Reshaping a nanobody against an anti-sigma factor antagonist

The surface this nanobody covers is a patch of helices and loops on a bacterial anti-sigma factor antagonist. Leucines and a valine make much of it oily, with serines, threonines, a glycine, a tyrosine and a few charged residues mixed in.

The target sequence is: MGVDGQLIVGNRHELKQKVLDALDDGERKFLIDFASTGYIDSSGLGVLVSLSKKIREVNGELRLAGLNDDLRTLFELTKLDSLFAINESAEEALAAF

The starting nanobody is: QVQLQESGGGLVQAGGSLRLSCTTSGRLPDSYFVSWFRQAPGEEREFVGAILLFADFEYYADSVKGRFTISRDNAKNTFYLQMNSLKTEDTAVYYCAAVDLRLRHPTESSYYWGQGTQVTVSS

Here is the predicted structure of the unmutated complex.
């Protein structure tokens, strides 16, 4: 599933709800594609952490893909890159499932 | 604009405990990322742990996981690093740091840093 433009307070509920609904439907392998995302704020990071925990609780997998250079630097700077499985592209992430 | 002041460092025997404090110049908005780093002589600065304020979520480097705990006291504008089961390899200058995650292009220079506090663990 893709995130367009920004992941901020105003749209974080939609992403969270989509993942929670998919979990209720029995899906266990999730890809969040950031190819169209230039910016993530603290609330967006919070949603990602929360979703990662919920997916792990049911032995699911979460992968992130398509981080631009700025987002990759942010994840490396904060060491969040050690908490998530990150691939360069959605195609690579799908192959790794 | 944000000022950070560490305190609580000192000399402690291996196996002992120490609590560091990081006091900020004012209450940090929840958009901030607050972290602890350490640097031993001749080494690069090493990540120790962090807290995502908006999520109340802490995470740690593998080398300290299970031994160190981050907490905060909003009334005192203070973040704590509780260090238990200390080892001689924990000897370093410890820094608290903060960065506003609303910044578009954050780099290492985007962090606000404290002056550091020395922790020495003797065998």
């Amino acid at each position: 599933m893709g995130v367009d433009g920004q992941l901020i307070v105003g749209n974080r509920h939609e992403l969270k709800q989509k993942v929670l609904d998919a979990l209720d439907d029995g899906e266990r392998k999730f890809l969040i594609d950031f190819a169209s995302t230039g910016y993530i704020d603290s609330s967006g990071l919070g949603v990602l952490v929360s979703l990662s925990k919920k997916i792990r609780e049911v032995n699911g997998e979460l992968r992130l893909a398509g981080l631009n250079d700025d987002l990759r630097t942010l994840f490396e700077l904060t060491k969040l890159d050690s908490l998530f499985a990150i691939n360069e592209s959605a195609e690579e992430a799908l192959a790794a499932f | 604009q944000v000022q950070l002041q560490e305190s609580g460092g000192g000399l402690v025997q291996a196996g002992g405990s120490l609590r560091l404090s990081c006091t900020t110049s004012g209450r940090l908005p929840d958009s901030y990322f607050v972290s602890w780093f350490r640097q031993a002589p001749g080494e690069e600065r090493e990540f120790v742990g962090a807290i995502l304020l908006f999520a109340d979520f802490e995470y740690y480097a593998d080398s300290v996981k299970g031994r160190f705990t981050i907490s905060r006291d909003n009334a005192k504008n203070t973040f704590y690093l509780q260090m238990n089961s200390l080892k001689t390899e924990d000897t370093a200058v410890y820094y608290c740091a903060a960065v506003d995650l609303r910044l578009r292009h954050p780099t290492e220079s985007s962090y606000y840093w404290g002056q550091g506090t020395q922790v020495t663990v003797s065998s």

All structures and binding outcomes here come from computation, and none has been measured. Residues are numbered sequentially along each chain, not by an antibody scheme. Every edit is in one of the binder's three binding loops, CDR1 to CDR3, and each variant is built on and compared with the best so far, called the working design.

Should S31Q+E108V be avoided? The binder's Ser31 in CDR1 grazes target Ser42, and its Glu108 in CDR3 grazes target Leu77. Not necessarily, as the pair is predicted to be neutral. The new side chains remain peripheral, which may be why they matter little, although contacts with target Lys53 and Tyr39 disappear elsewhere. Neither edit is kept.

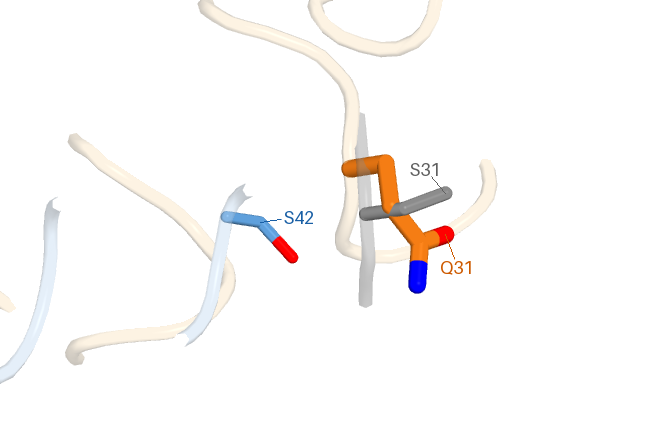
S31Q beside target Ser42, with the old side chain in gray, the new one in orange and the target in blue. Each close-up shows one of several predicted models, with close polar atoms joined by dashes; a bond that most other predictions lack is treated as absent in the text.

Does F54A, which removes a CDR2 ring lying against target Ser42 and Ser43, improve binding? No, predicted binding stays about the same, so Phe54 remains. Alanine still reaches target Ser42, suggesting that these small polar residues offer a large ring little.

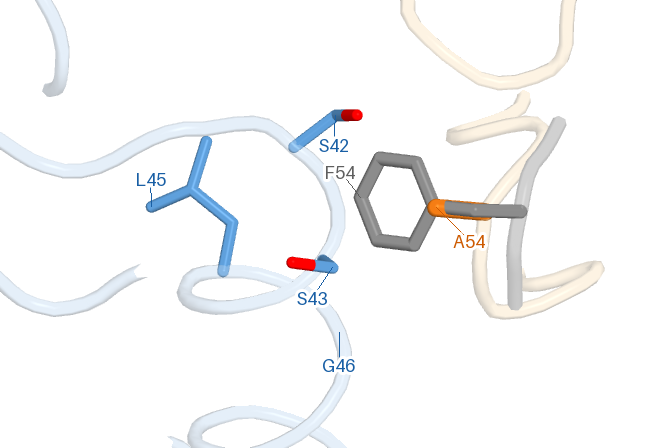
F54A with target Ser42, Ser43, Leu45 and Gly46.

In CDR1, Phe33 rests on target Thr78. Is it true that F33L would impair recognition? Not true: recognition is predicted to improve, and Leu33 joins the working design. Leucine meets the same threonine, so the contacts alone do not explain the gain. A smaller, more flexible hydrophobic group may simply fit more comfortably.

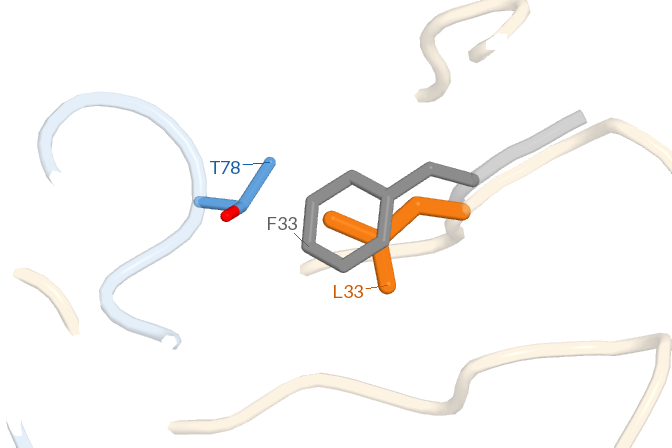
F33L beside target Thr78.

F54V+V99L changes the ring on target Ser42 and Ser43 along with Val99, a CDR3 residue without a consistent target partner. Is binding increased, decreased or unchanged? Predicted binding is increased, and both edits carry forward. Val54 holds on to target Ser42, Leu99 reaches target Leu77, and binder Leu52 meets target Val49, while some CDR3 packing on target Asp70 and Leu74 is lost. Leucine's extra reach is a plausible benefit, but neither edit can be credited alone.

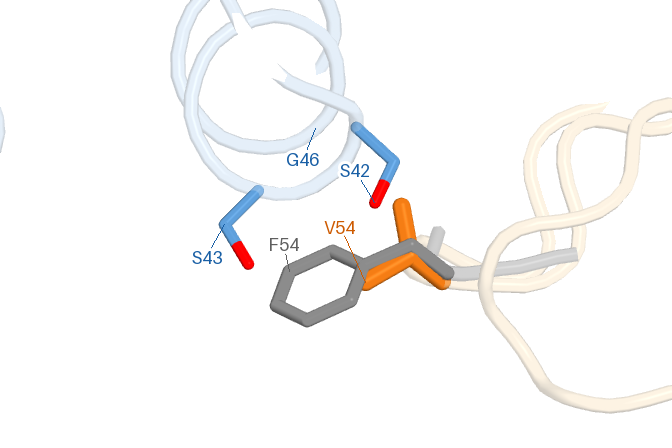
F54V with target Ser42, Ser43 and Gly46.

Should L99K be avoided, now that the binder's Leu99 lies against target Leu77? Yes, predicted binding drops, and leucine stays. Lysine only skims Leu77, and binder Pro106 shifts from that residue to target Asp70 and Leu74. A charged tip is probably a poor substitute for hydrocarbon in this oily neighborhood.

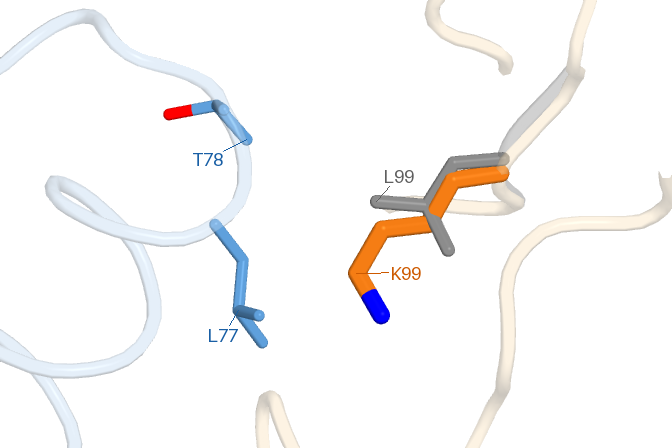
L99K with target Leu77 and Thr78.

Ala55 in CDR2 sits against target Gly46, and binder Leu99 against target Leu77. Does A55M+L99W make the nanobody bind better? No, it is predicted to bind worse and is set aside. Methionine adds target Val49 and tryptophan adds target Thr78, but binder Leu52 leaves Val49, and binder Pro106 and Tyr111 lose their packing on Leu77. One or both larger side chains may be displacing useful neighbors.

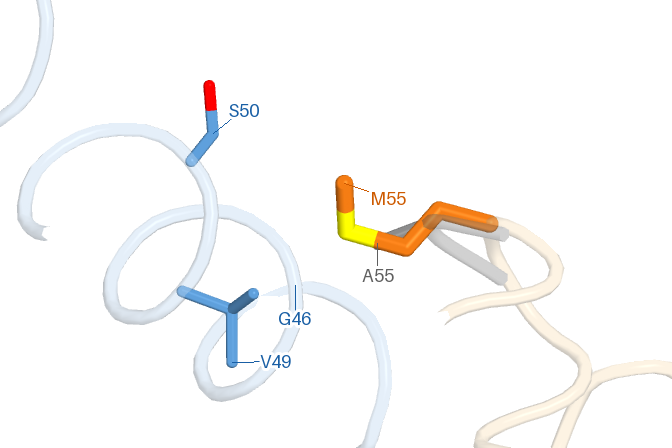
A55M with target Gly46, Val49 and Ser50.

Tyr59 in CDR2 hydrogen-bonds to the backbone of target Thr78 and nestles among target Lys79, Leu80 and Leu83. Would Y59A impair recognition? Yes, modelled recognition is severely impaired, so tyrosine stays. Alanine retains only the Leu83 contact, and binder Val54 comes away from target Ser42. Tyrosine likely serves as an anchor, its ring filling space while its hydroxyl satisfies a backbone polar group.

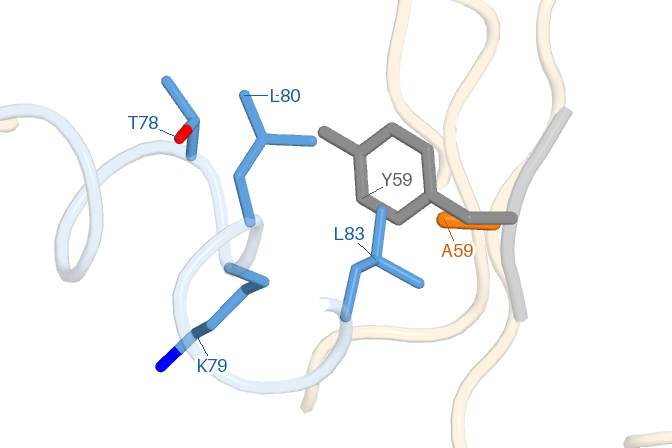
Y59A with target Thr78, Lys79, Leu80 and Leu83.

Does S31N, at the CDR1 serine that brushes target Ser42, raise binding, lower it or leave it unchanged? Computed binding is essentially unchanged, and the edit is not adopted. Asparagine makes the same glancing contact as glutamine does, consistent with a position on the fringe of the interface.

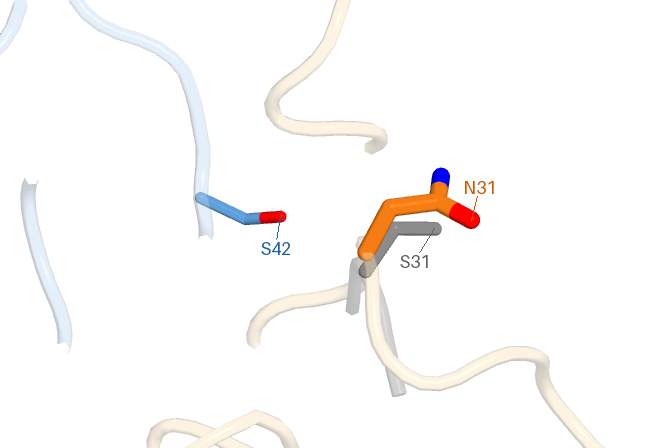
S31N beside target Ser42.

Tyr111 in CDR3 leans on target Leu77 and hydrogen-bonds to its backbone. Should Y111I be avoided? No, it boosts predicted binding and enters the working design. Isoleucine loses the hydrogen bond and hardly reaches Leu77, and binder Leu99 loosens there too. However, the binder's His105, Pro106 and Glu108 now settle against target Asp70, Leu74 and Leu77, respectively. Removing the ring may let the whole loop seat better, outweighing the local loss.

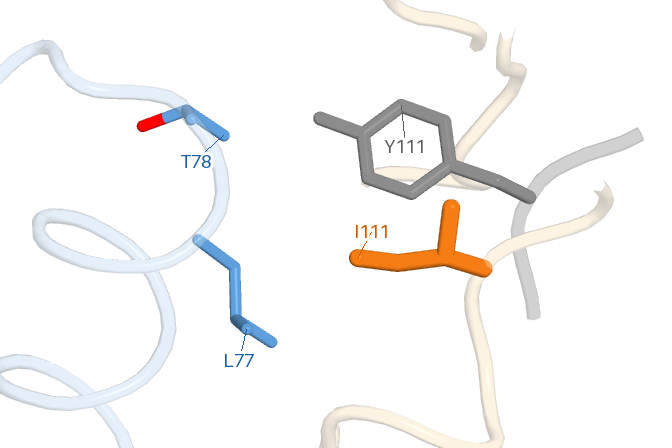
Y111I with target Leu77 and Thr78.

Does F57V, at the CDR2 ring spanning target Val49 and Leu83, strengthen binding? No, the variant is expected to bind worse, and Phe57 stays. Valine touches Val49 but falls short of Leu83, suggesting that the ring's reach matters. Elsewhere, the backbone of binder Glu58 gains a hydrogen bond to target Lys53, but contacts with target Lys79, Tyr39 and Asp70 are lost. Binder Lys65 also nears target Arg56, another positive charge.

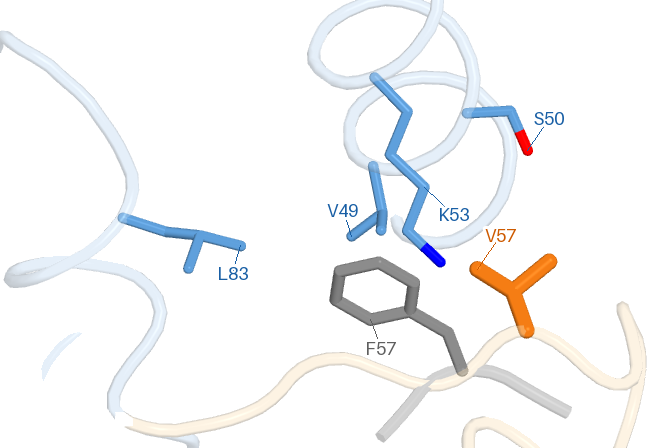
F57V with target Val49, Ser50, Lys53 and Leu83.

Leu52 in CDR2 lies on target Leu45 and Val49, while binder Tyr59 holds target Thr78, Lys79, Leu80 and Leu83. Is it true that L52Q+Y59L would impair recognition? True, predicted recognition falls sharply, and the pair is dropped. Gln52 turns to target Ser42. Leu59 touches target Val49, Leu80 and Leu83 but has no hydroxyl for the hydrogen bond. Either that missing bond or the polar replacement for Leu52 could be responsible, and both may contribute.

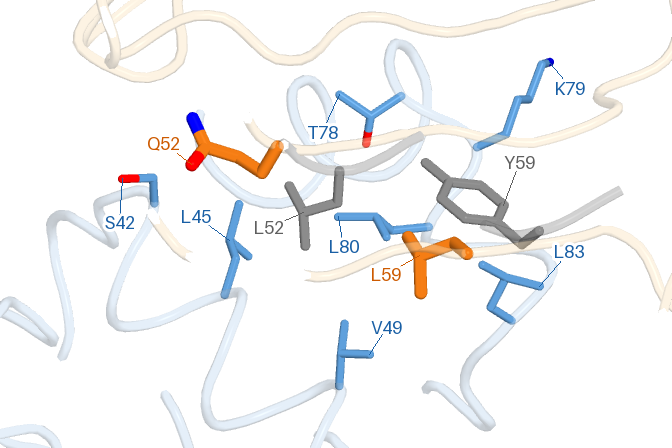
L52Q+Y59L with target Ser42, Leu45, Val49, Thr78, Lys79, Leu80 and Leu83.

Arg102 in CDR3 uses its backbone to hydrogen-bond to target Tyr39. Is binding with R102S increased, decreased or unchanged? It is predicted to be about unchanged, so the working design keeps arginine. Serine makes the same backbone bond, which suggests that the long charged side chain is dispensable.

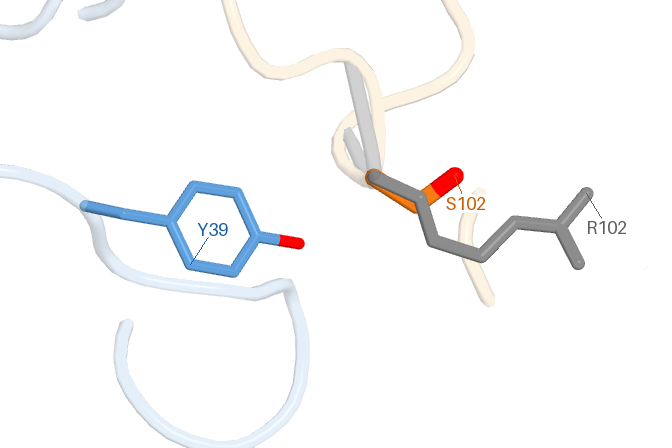
R102S beside target Tyr39.

The binder's Ala55 now sits just within reach of target Gly46 and Val49. Should A55L be avoided? Yes, modelled binding drops, and alanine stays. Leucine presses on Gly46, while binder Val54 loses target Ser42. Glycine leaves the helix backbone open to close approach, and a bulky residue opposite it may prop the loop away. That would also fit the variant containing Met55.

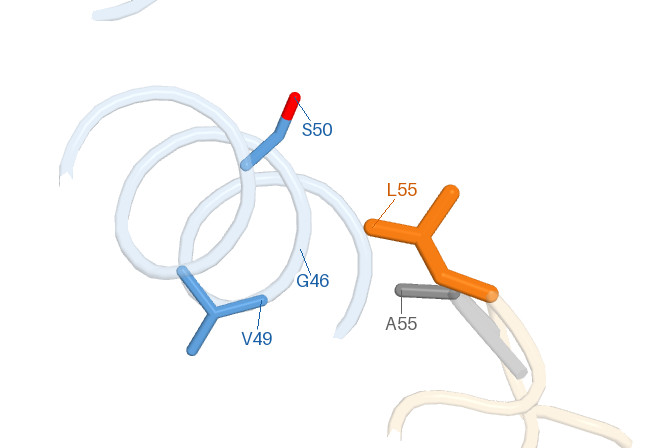
A55L with target Gly46, Val49 and Ser50.

Binder Phe57 bridges target Val49 and Leu83, and binder Leu99 now lightly brushes target Leu74, Leu77 and Thr78. Does F57L+L99V improve binding? No, predicted binding is far worse, and neither edit is kept. Leu57 contacts target Gly46 and Val49 but misses Leu83, and Val99 has no stable partner. As with Val57, contacts with target Lys79 and Tyr39 go, and binder Lys65 approaches target Arg56. The repeated pattern points toward the missing ring, though shortening position 99 may add to the cost.

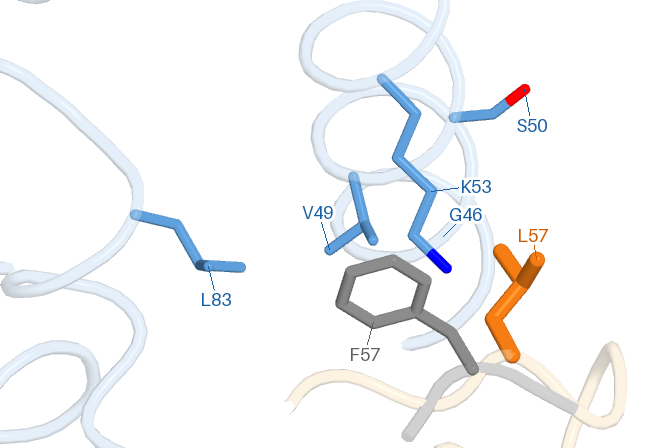
F57L with target Gly46, Val49, Ser50, Lys53 and Leu83.

Would L33I+L52F impair recognition, given that binder Leu33 rests on target Thr78 and binder Leu52 on target Leu45 and Val49? Yes, the predicted loss is large, and both leucines stay. Ile33 and Phe52 keep those partners, and Phe52 even adds target Leu80, so the contacts do not explain the result. Branching nearer the backbone or a wider ring might strain a close fit.

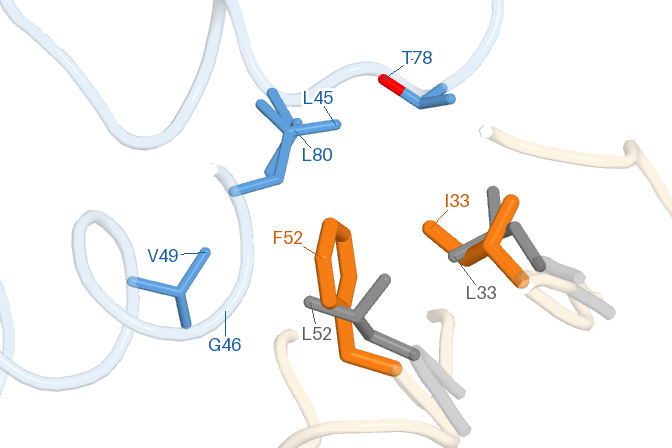
L33I+L52F with target Leu45, Gly46, Val49, Thr78 and Leu80.

Does R102W, at the binder arginine whose backbone bonds to target Tyr39, increase binding, decrease it or leave it unchanged? Computed binding is greatly decreased, and the edit is discarded. The backbone bond survives, leaving no clear cause among the contacts. Since serine is tolerated here, tryptophan's rigid bulk is a likelier problem than the lost charge.

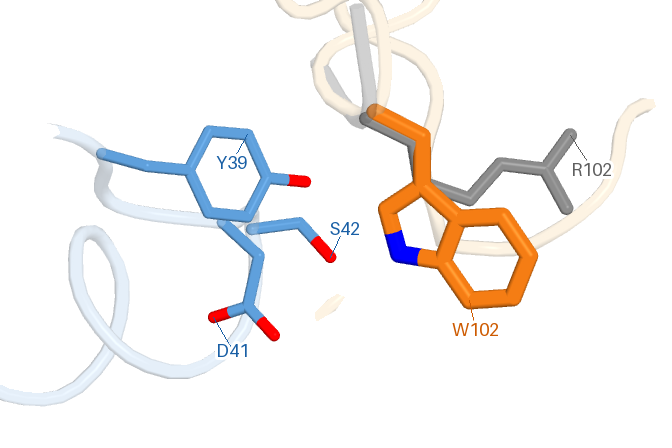
R102W with target Tyr39, Asp41 and Ser42.

Should L99K be avoided with Ile111 in place, when binder Leu99 only skims target Leu74, Leu77 and Thr78? Yes, predicted binding drops steeply, and leucine is retained. Lysine grazes just Leu74, while binder Leu101 and His105 lose packing on target Leu45 and Asp70, respectively. Even a position with little direct contact may be too sheltered from water to accept a charge.

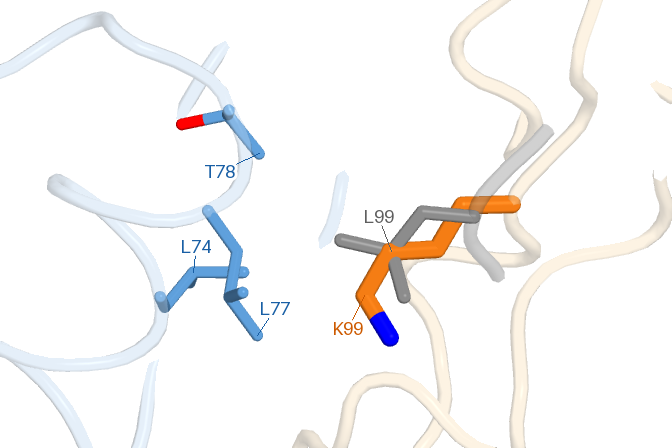
L99K with target Leu74, Leu77 and Thr78.

The best design overall carries F33L+F54V+V99L+Y111I. It is predicted to bind far better than the start, and its interface is modelled with confidence.

Its sequence is: QVQLQESGGGLVQAGGSLRLSCTTSGRLPDSYLVSWFRQAPGEEREFVGAILLVADFEYYADSVKGRFTISRDNAKNTFYLQMNSLKTEDTAVYYCAALDLRLRHPTESSIYWGQGTQVTVSS

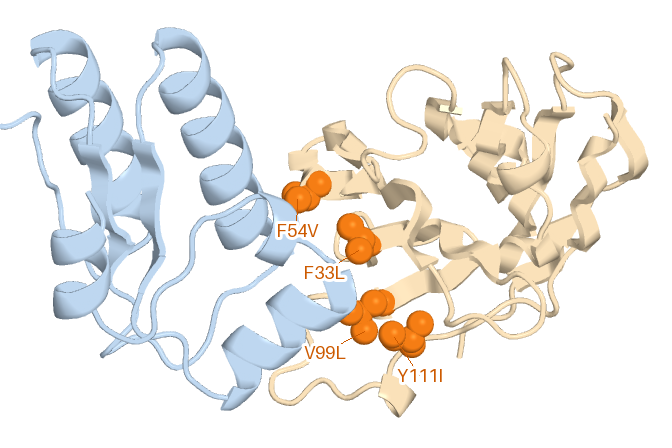
The whole final complex, with the target in pale blue, the binder in pale orange and the side chains that differ from the start as orange spheres.

Against this target, the predictions favor a binder built around CDR2. They prefer tyrosine at 59, bonding to the backbone of target Thr78 amid Lys79, Leu80 and Leu83, and phenylalanine at 57, spanning target Val49 and Leu83. Leucine suits binder position 33 against target Thr78. It also appears to suit position 52 against target Leu45 and Val49, though that evidence comes from paired edits. Near target Ser42 and Gly46, compact side chains such as the binder's Val54 and Ala55 are enough.

In CDR3, the predictions favor leucine at 99 and isoleucine over tyrosine at 111. In that arrangement, binder Leu101 covers target Ser42 and Leu45, binder Arg104 and the backbone of 102 hold target Tyr39, and binder His105, Pro106 and Glu108 follow the target helix from Asp70 to Leu77. Binder position 31 tolerates the polar replacements tried. The changes to avoid, by these predictions, are removing the rings at 57 and 59, enlarging 55, and placing lysine at 99 or tryptophan at 102.